How does a small protein hold on to a surface that mixes greasy side chains, polar groups and exposed backbone? It must shield the nonpolar parts from water while finding partners for the polar atoms it buries. That is the problem posed by our target, a chitooligosaccharide deacetylase from unclassified Alphaproteobacteria, possibly one domain of the full enzyme.

Target sequence: MPSPYFVTTDFIDAGGENYMSWDQLRELSSSGVVIGTLGASYRHLVSLNESEVAADIAQANQRFMDKIGVIPELFAYPFGEYSADLQKIITRYRYSAAFGQHLGVIYPGAGSASNC

Starting minibinder, 73 residues: SPLARRALAMFKKYAKAFLRNGGSGKVSIEGKDVKIENPRQDPNDPRTFYYDVRLRDKKTGEEEIHRLFMTLL

Modelled complex:
């Protein structure tokens, strides 16, 4: 099974070459590919107040419902960023899971050491 | 625990997709071995789990570790 595909709805609405169309996303969803949401605008949601976050999420969910007939059950935090406040807001929605990221850490690989 | 087992199964299913286009920036997965390590539960939120995702470049052996979390809702 292919991996889920996380979508920022404003990017799909804009229709650029680097993004699937809503029709393509509907076909993927109908074939069993799980569609996840990144919200509408790919903003730093951790910097927004509660009503701004809610508006972003509501806008995205409306677009998903209008365009593909489902609201995604998987949420991903834009930039991988969350805060306690943002996490609390997300729990008010019907997502099955929410994904995020702490600071990325890069370590030298085994090839750079060449010994035990 | 049954909860930790369910969380890991879900995380394994979705972690690569999240790294590619859901996280802090697009992470290149192509040409890399992916290993999920160090599962741990948040001590203050029993439905939140943290994982280290190790990416190892097959050509150079260089590694990077991304610290991800997932909340079962």
């Amino acid at each position: 099974m292919p991996s889920p595909y996380f979508v920022t709805t404003d990017f799909i609405d804009a229709g650029g070459e680097n993004y699937m169309s809503w029709d393509q996303l509907r076909e993927l969803s109908s074939s069993g590919v799980v569609i996840g949401t990144l919200g509408a605008s790919y903003r730093h949601l951790v910097s927004l107040n509660e009503s701004e976050v809610a508006a972003d999420i509501a806008q995205a969910n409306q677009r998903f419902m209008d365009k593909i007939g489902v609201i995604p059950e998987l949420f991903a935090y834009p930039f991988g960023e969350y805060s306690a406040d943002l996490q609390k807001i997300i729990t008010r929605y019907r997502y099955s899971a929410a994904f995020g990221q702490h600071l990325g850490v890069i370590y030298p690989g085994a090839g750079s050491a060449s010994n035990c | 625990s049954p909860l930790a087992r369910r969380a890991l199964a879900m995380f394994k299913k979705y972690a690569k997709a999240f790294l590619r286009n859901g996280g802090s920036g697009k992470v290149s997965i192509e040409g890399k071995d992916v290993k999920i390590e160090n599962p741990r539960q948040d001590p203050n939120d029993p439905r939140t789990f943290y994982y280290d995702v190790r990416l190892r470049d097959k050509k150079t052996g260089e590694e990077e570790i991304h610290r991800l979390f997932m909340t079962l809702l």

Every structure and binding outcome here is computed, and none is measured.

At the start, Y14, A17 and F18 on the binder's first helix face target P4, F6, L74 and F99. The binder's third strand and following loop pair with the target backbone at H102, G100, A98 and S96. Replacements are always in the binder, and each variant is made from and compared with the template, the best design so far.

## Variant 1

Q: Can you determine whether predicted binding rises after A17E+F18M+G61R+L73E?

A: No, it falls sharply. No reliable complex emerges, so the new contacts are unknown. A17, F18 and L73 lie against largely nonpolar target surface, including P4, F6, F99 and Y95, while G61 hardly reaches the target. Introducing charges there and removing a ring may be costly, but no single replacement can be blamed.

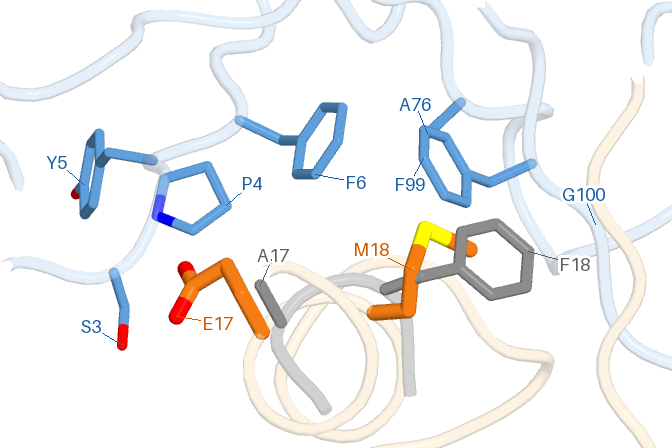
F18M and A17E near target P4, F6 and F99, with old side chains gray, new ones orange and target residues blue. In every panel, a dashed line is a polar contact in that particular model; the description keeps to bonds found in a majority of the models.

## Variant 2

Q: True or false: Y14N would boost the binder's predicted affinity?

A: False; it stays level. The small, polar asparagine keeps the tyrosine's contacts with target P4 and F99 but loses L74. Binder F69 gains contact with target H102, which may compensate.

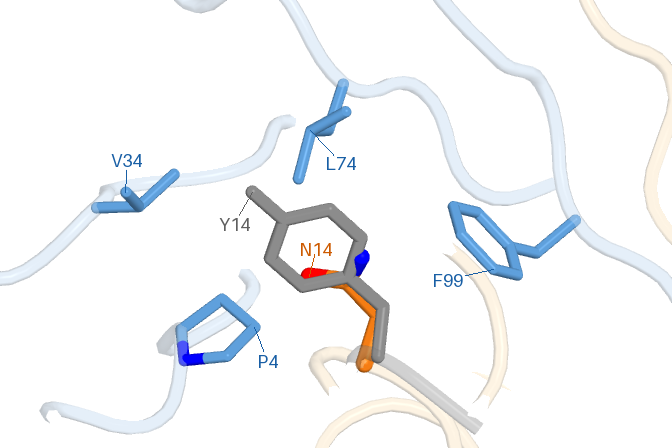
Y14N beside target P4, L74 and F99.

## Variant 3

Q: Will Y14K let the binder engage the target more strongly in the model?

A: No, less strongly. The complex cannot be placed with confidence. Since neutral asparagine is tolerated on this template, the likely difficulty is lysine's charge among target P4, L74 and F99.

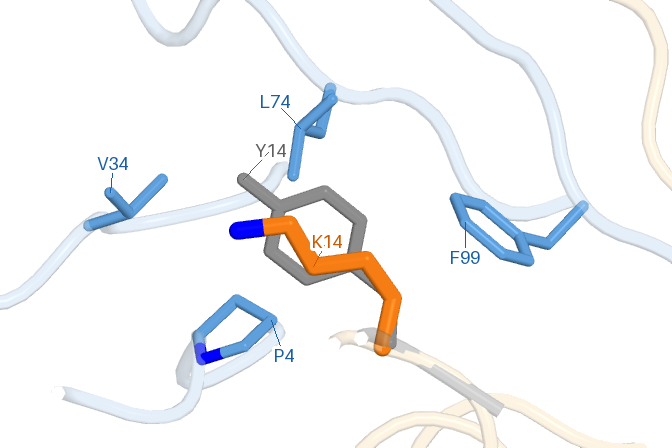
Y14K with target P4, L74 and F99.

## Variant 4

Q: Does predicted binding rise after G22A?

A: Yes, it rises. Glycine at the helix's end only grazes the target, whereas alanine's methyl rests against target L38. Alanine also favors helices, and these benefits plausibly outweigh the hydrogen bond lost between binder T71 and target Q87. This variant becomes the template.

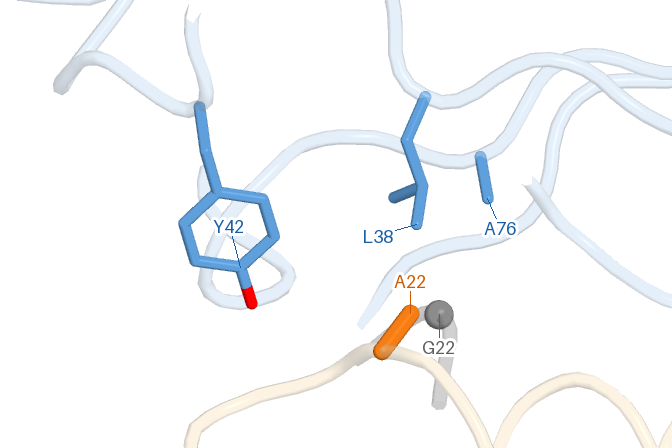
G22A beside target L38, Y42 and A76.

## Variant 5

Q: True or false: F18I+R40L+Y50R+E64D would raise the computed affinity?

A: False; it drops steeply. I18 touches target F6 and F99 but loses the ring's contacts with A76, G100 and Q101. On the binder's strands, R50 gives up target H102 and D64 gives up target Y107; loop position 40 has no lasting contact either way. Binder A22 and G23 lose contacts too, so the damage appears widespread.

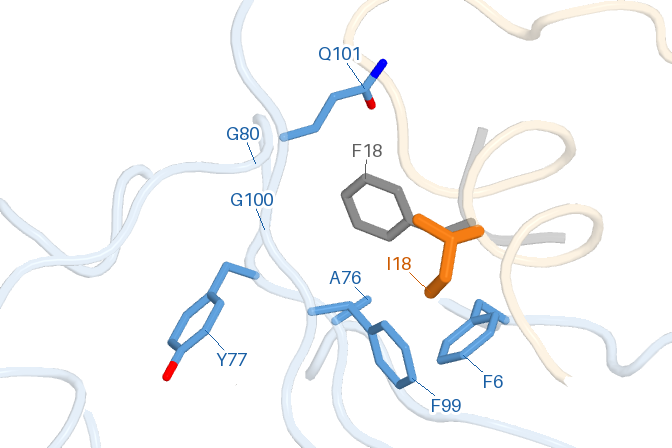
F18I among target F6, A76, F99, G100 and Q101.

## Variant 6

Q: Will Y14N, on the template carrying A22, give stronger predicted engagement?

A: No, weaker. Here the tyrosine reaches target V34 as well as L74, and asparagine loses both. Binder A22 gains target F6, but binder G23 loses its backbone bond to target F79. A replacement that is harmless on one template can be costly on another, perhaps because the ring now covers more.

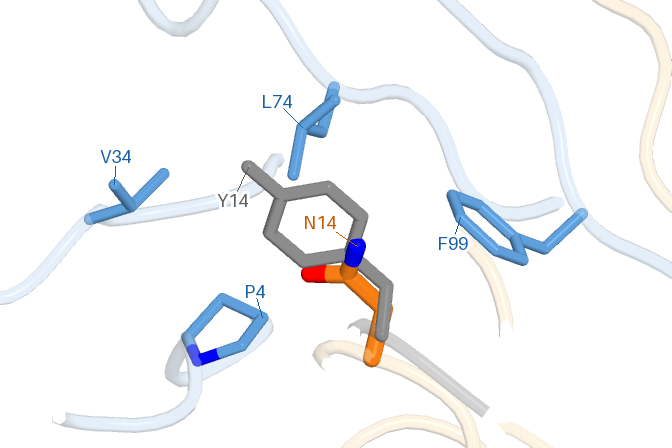
Y14N near target P4, V34, L74 and F99.

## Variant 7

Q: Can you tell whether modelled binding rises after A17S+F18E+S24G+Y50D?

A: No, it falls. S17 hydrogen-bonds to the backbone of target P4, and D50 to target H102. However, E18 retains only target F99, and G24 in the loop loses the bond to target Q101. The new polar contacts apparently cannot repay the combined losses.

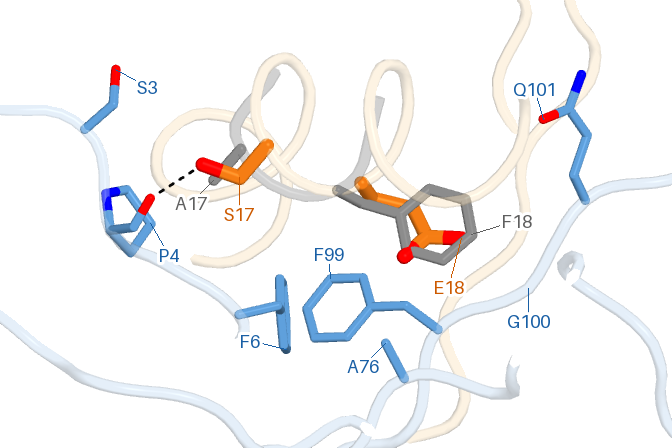
F18E and A17S near target P4, F6 and F99.

## Variant 8

Q: True or false: F18L would improve the expected affinity?

A: False; it goes down. Leucine touches target F6 and F99 but misses A76, G100 and Q101. The binder shifts, and its G23 and S24 lose hydrogen bonds to target F79 and Q101. Leucine is also greasy, so this position seems to need a ring's shape and reach.

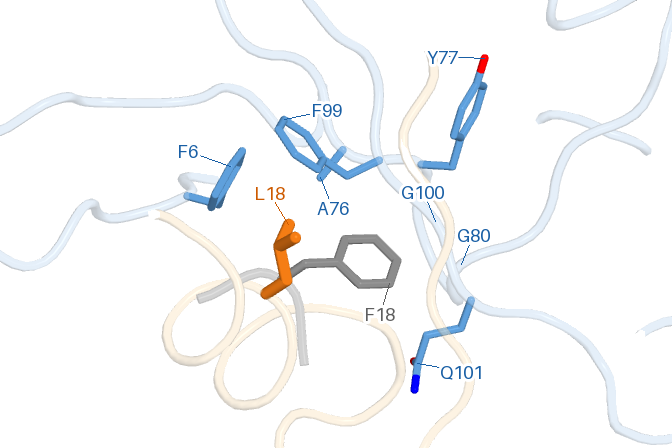
F18L with target F6, A76, F99 and Q101.

## Variant 9

Q: Will F11A make the modelled binder hold on more strongly?

A: No, about as strongly. This helix phenylalanine only brushes target F99, so alanine probably sacrifices little. Backbone bonding to target F79 passes from binder G23 to A22, which also bonds to target Y42 and G80.

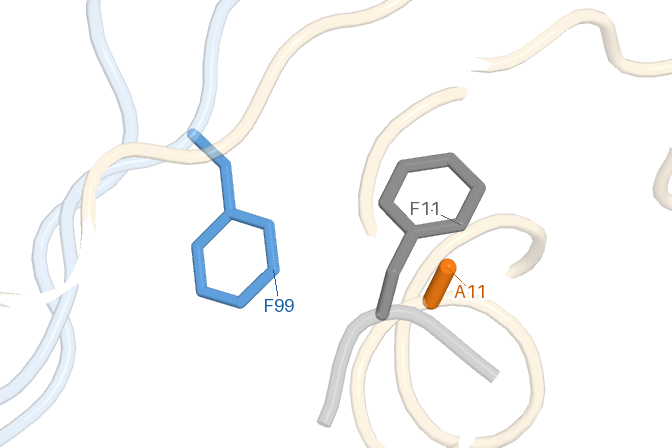
F11A beside target F99.

## Variant 10

Q: Does computed binding rise after A15F+A22G+S24L+K35E?

A: No, it stays flat. Positions 15 and 35 make no persistent target contact before or after. G22 loses its firm contact with target L38, while L24 trades a hydrogen bond to target Q101 for packing against F79 and Q101. Gains and losses may cancel.

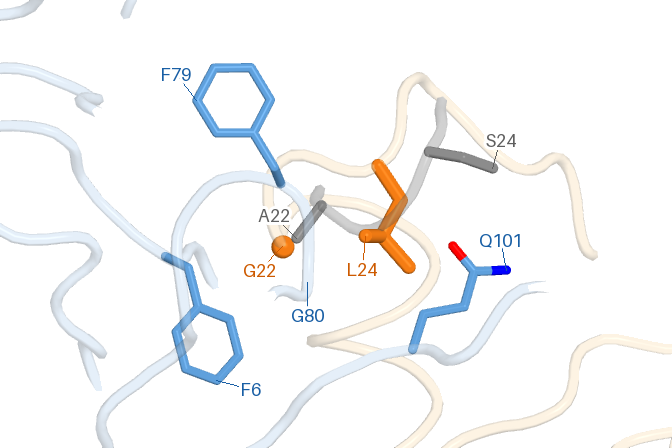
S24L and A22G near target F6, F79 and Q101, with the old binder laid onto the new pose.

## Variant 11

Q: True or false: N21Q would boost predicted affinity?

A: True, it goes up. Both amides lie against target Y5 and F6 and hydrogen-bond to the F6 backbone, while the bond to target F79 moves from binder G23 to A22. These contacts do not explain the gain, though glutamine's greater length and helix preference may help. Q21 joins the template.

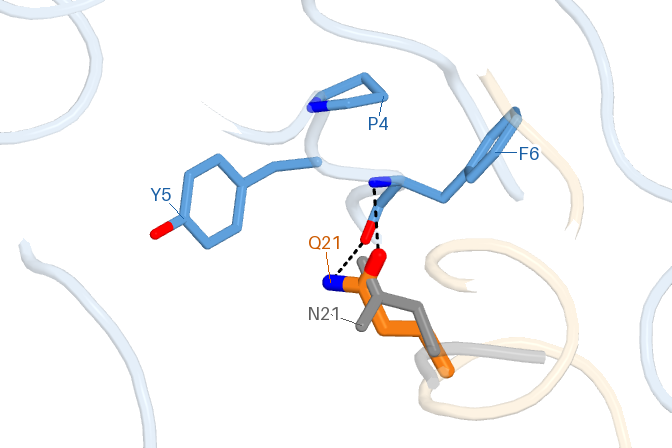
N21Q alongside target Y5 and F6.

## Variant 12

Q: Will F69Y strengthen the predicted engagement?

A: No, it becomes far weaker. This third-strand ring still sits among target Y77, Y82, G100 and Q101, and the added hydroxyl bonds to the backbone of target G80. Binder Y50 and T71 gain hydrogen bonds too, so the contacts do not account for the fall. Possibly the hydroxyl crowds the pocket or is costly to strip of water.

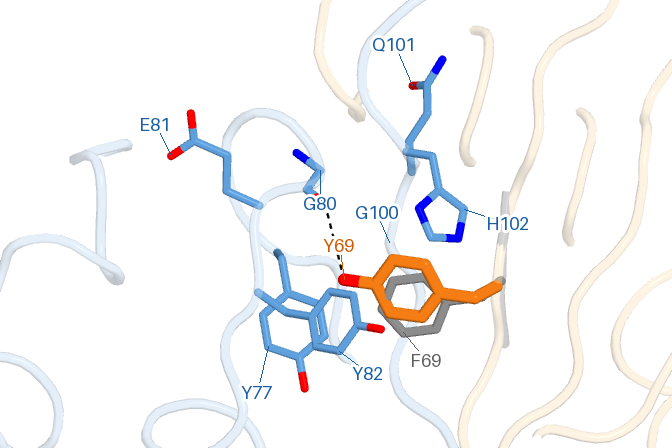
F69Y among target Y77, G80, Y82 and Q101.

## Variant 13

Q: Can you determine whether computed binding rises after Y50V+L68Y+F69A+L73D?

A: No, it falls a long way. A69 keeps its backbone bond and target Y82 but leaves Y77 and Q101. V50 loses target H102, while Y68 still touches target Q101. D73 exchanges target Y95 and A97 for a salt bridge with R94. Backbone pairing survives, which suggests it is insufficient without side-chain packing.

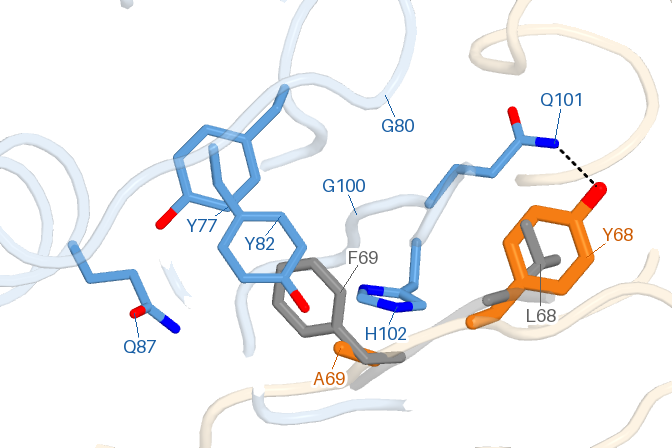
F69A and L68Y near target Y77, Y82 and Q101.

## Variant 14

Q: True or false: A17D would increase the modelled affinity?

A: False; it decreases. Aspartate gains a hydrogen bond to target S3 and keeps F6, but loses alanine's contact with P4. A carboxylate probably suits this nonpolar patch poorly, and aspartate also tends to destabilize helices.

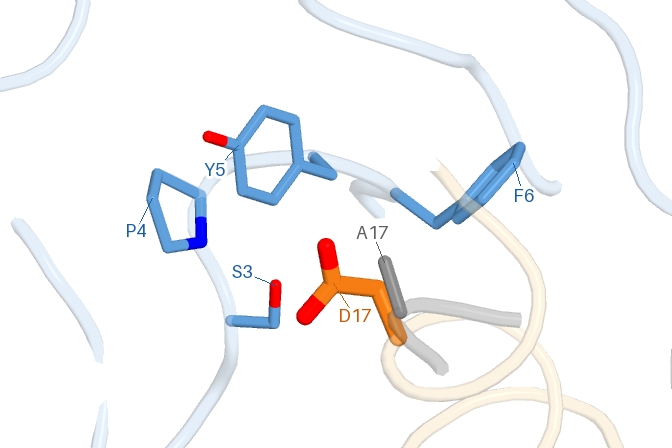
A17D beside target S3, P4 and F6.

## Variant 15

Q: Will A22G alone let the binder engage more strongly in the prediction?

A: No, less strongly. Glycine makes backbone bonds with target F79 and G80 but loses L38 and the bond to Y42. This reversal supports the value of the methyl, whose removal may be masked by other changes in variant 10.

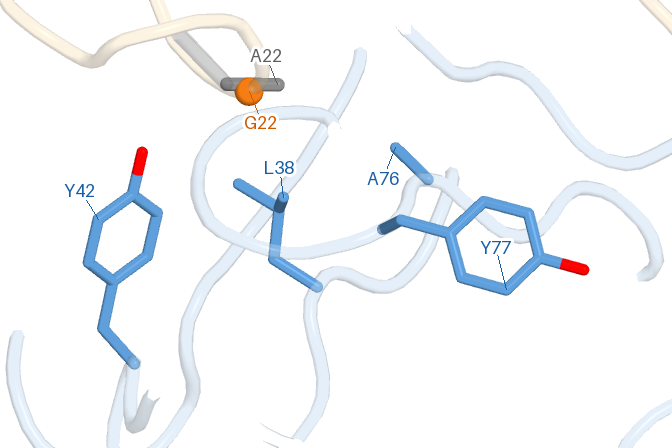
A22G near target L38 and Y42.

## Variant 16

Q: Does expected binding rise after K13Y+Y14I+Q21M+M70V?

A: No, it falls. Y13 picks up target P4 and V34, but I14 keeps only F99. M21 touches target F6 and L38 yet cannot make the amide's hydrogen bond, and V70 loosens its hold on target F99. The binder shifts, and its F18 and A22 lose contacts, so blame cannot be assigned singly.

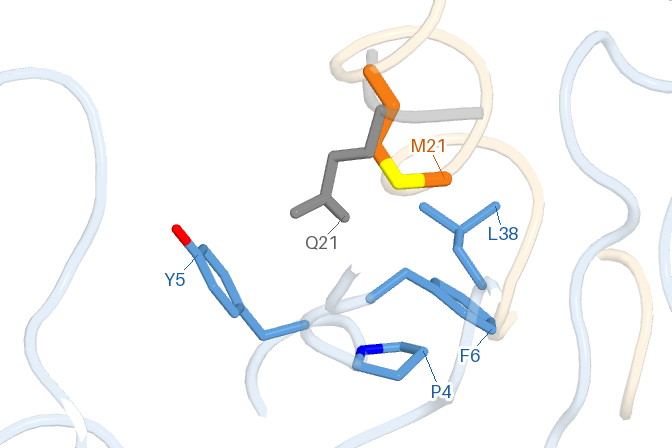
Q21M with target Y5, F6 and L38.

## Variant 17

Q: True or false: A17G+F18Y+Y50W+E64T would boost computed affinity?

A: True, it goes up. Y18 keeps target A76, F99 and G100 and adds F6 and Q101, perhaps using room left by G17. T64 adds target V105 to Y107, and binder D45 and R67 gain hydrogen bonds to target Q87 and H102. G17 and W50 touch the target less than their predecessors. The credit belongs to the set, which is carried forward as the template.

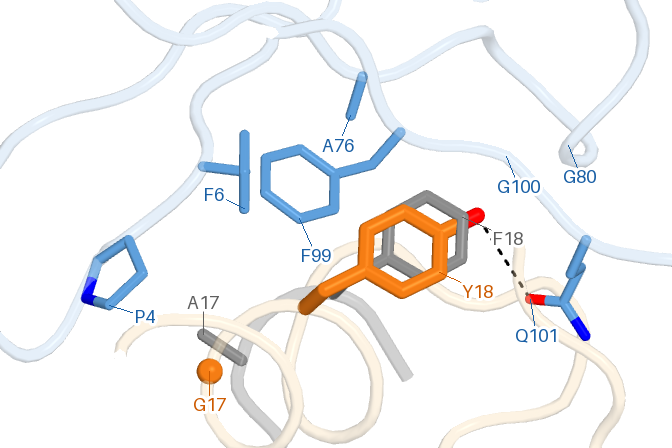
F18Y and A17G near target P4, F6, F99 and Q101.

## Variant 18

Q: Will I65L give stronger modelled engagement?

A: No, weaker. Leucine keeps the packing and backbone bond with target I106 but loses P108. Binder R67 also loses hydrogen bonds to target H102 and G104, and its contact with I106. Isoleucine branches nearer the backbone, which favors strands and may keep this segment aligned.

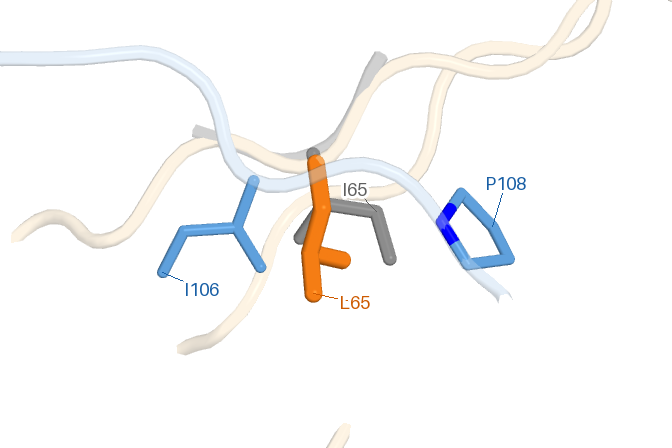
I65L beside target I106 and P108.

## What the target wants

The best design is variant 17, which carries A17G+F18Y+N21Q+G22A+Y50W+E64T relative to the start. Its predicted binding is far better than the start's, and its interface is modelled with confidence.

Final sequence: SPLARRALAMFKKYAKGYLRQAGSGKVSIEGKDVKIENPRQDPNDPRTFWYDVRLRDKKTGEETIHRLFMTLL

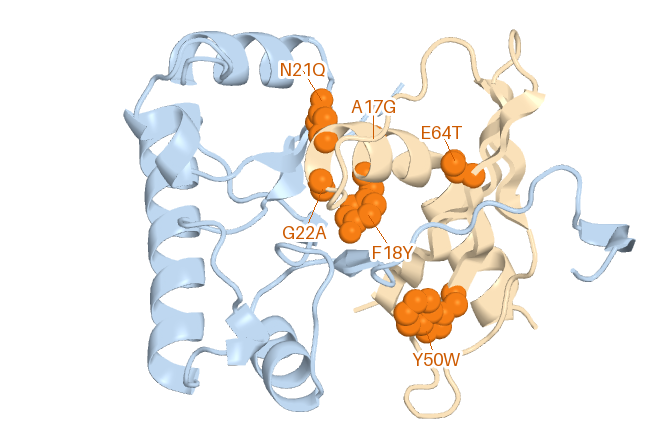
The final complex, with the target pale blue, the binder pale orange and side chains that differ from the start as orange spheres.

On the binder's helix, the predictions favor aromatic rings at 14 and 18, covering target P4, L74, F6 and F99. They favor a small, uncharged residue at 17, glutamine at 21 to meet the backbone of target F6, and alanine at 22 against target L38.

Along the third strand, they favor backbone pairing supported by well-fitted side chains: isoleucine at 65 against target I106 and P108, and phenylalanine at 69 beside target Y77 and Y82. The best design also retains R67 at target H102, M70 at F99 and L73 at Y95, although none is tested alone.

The predictions argue against charge at binder positions 14 and 17, an aliphatic side chain at 18, leucine at 65 and tyrosine at 69. An extra hydrogen bond is no guarantee of better predicted binding; this site appears to reward shape and nonpolar fit first.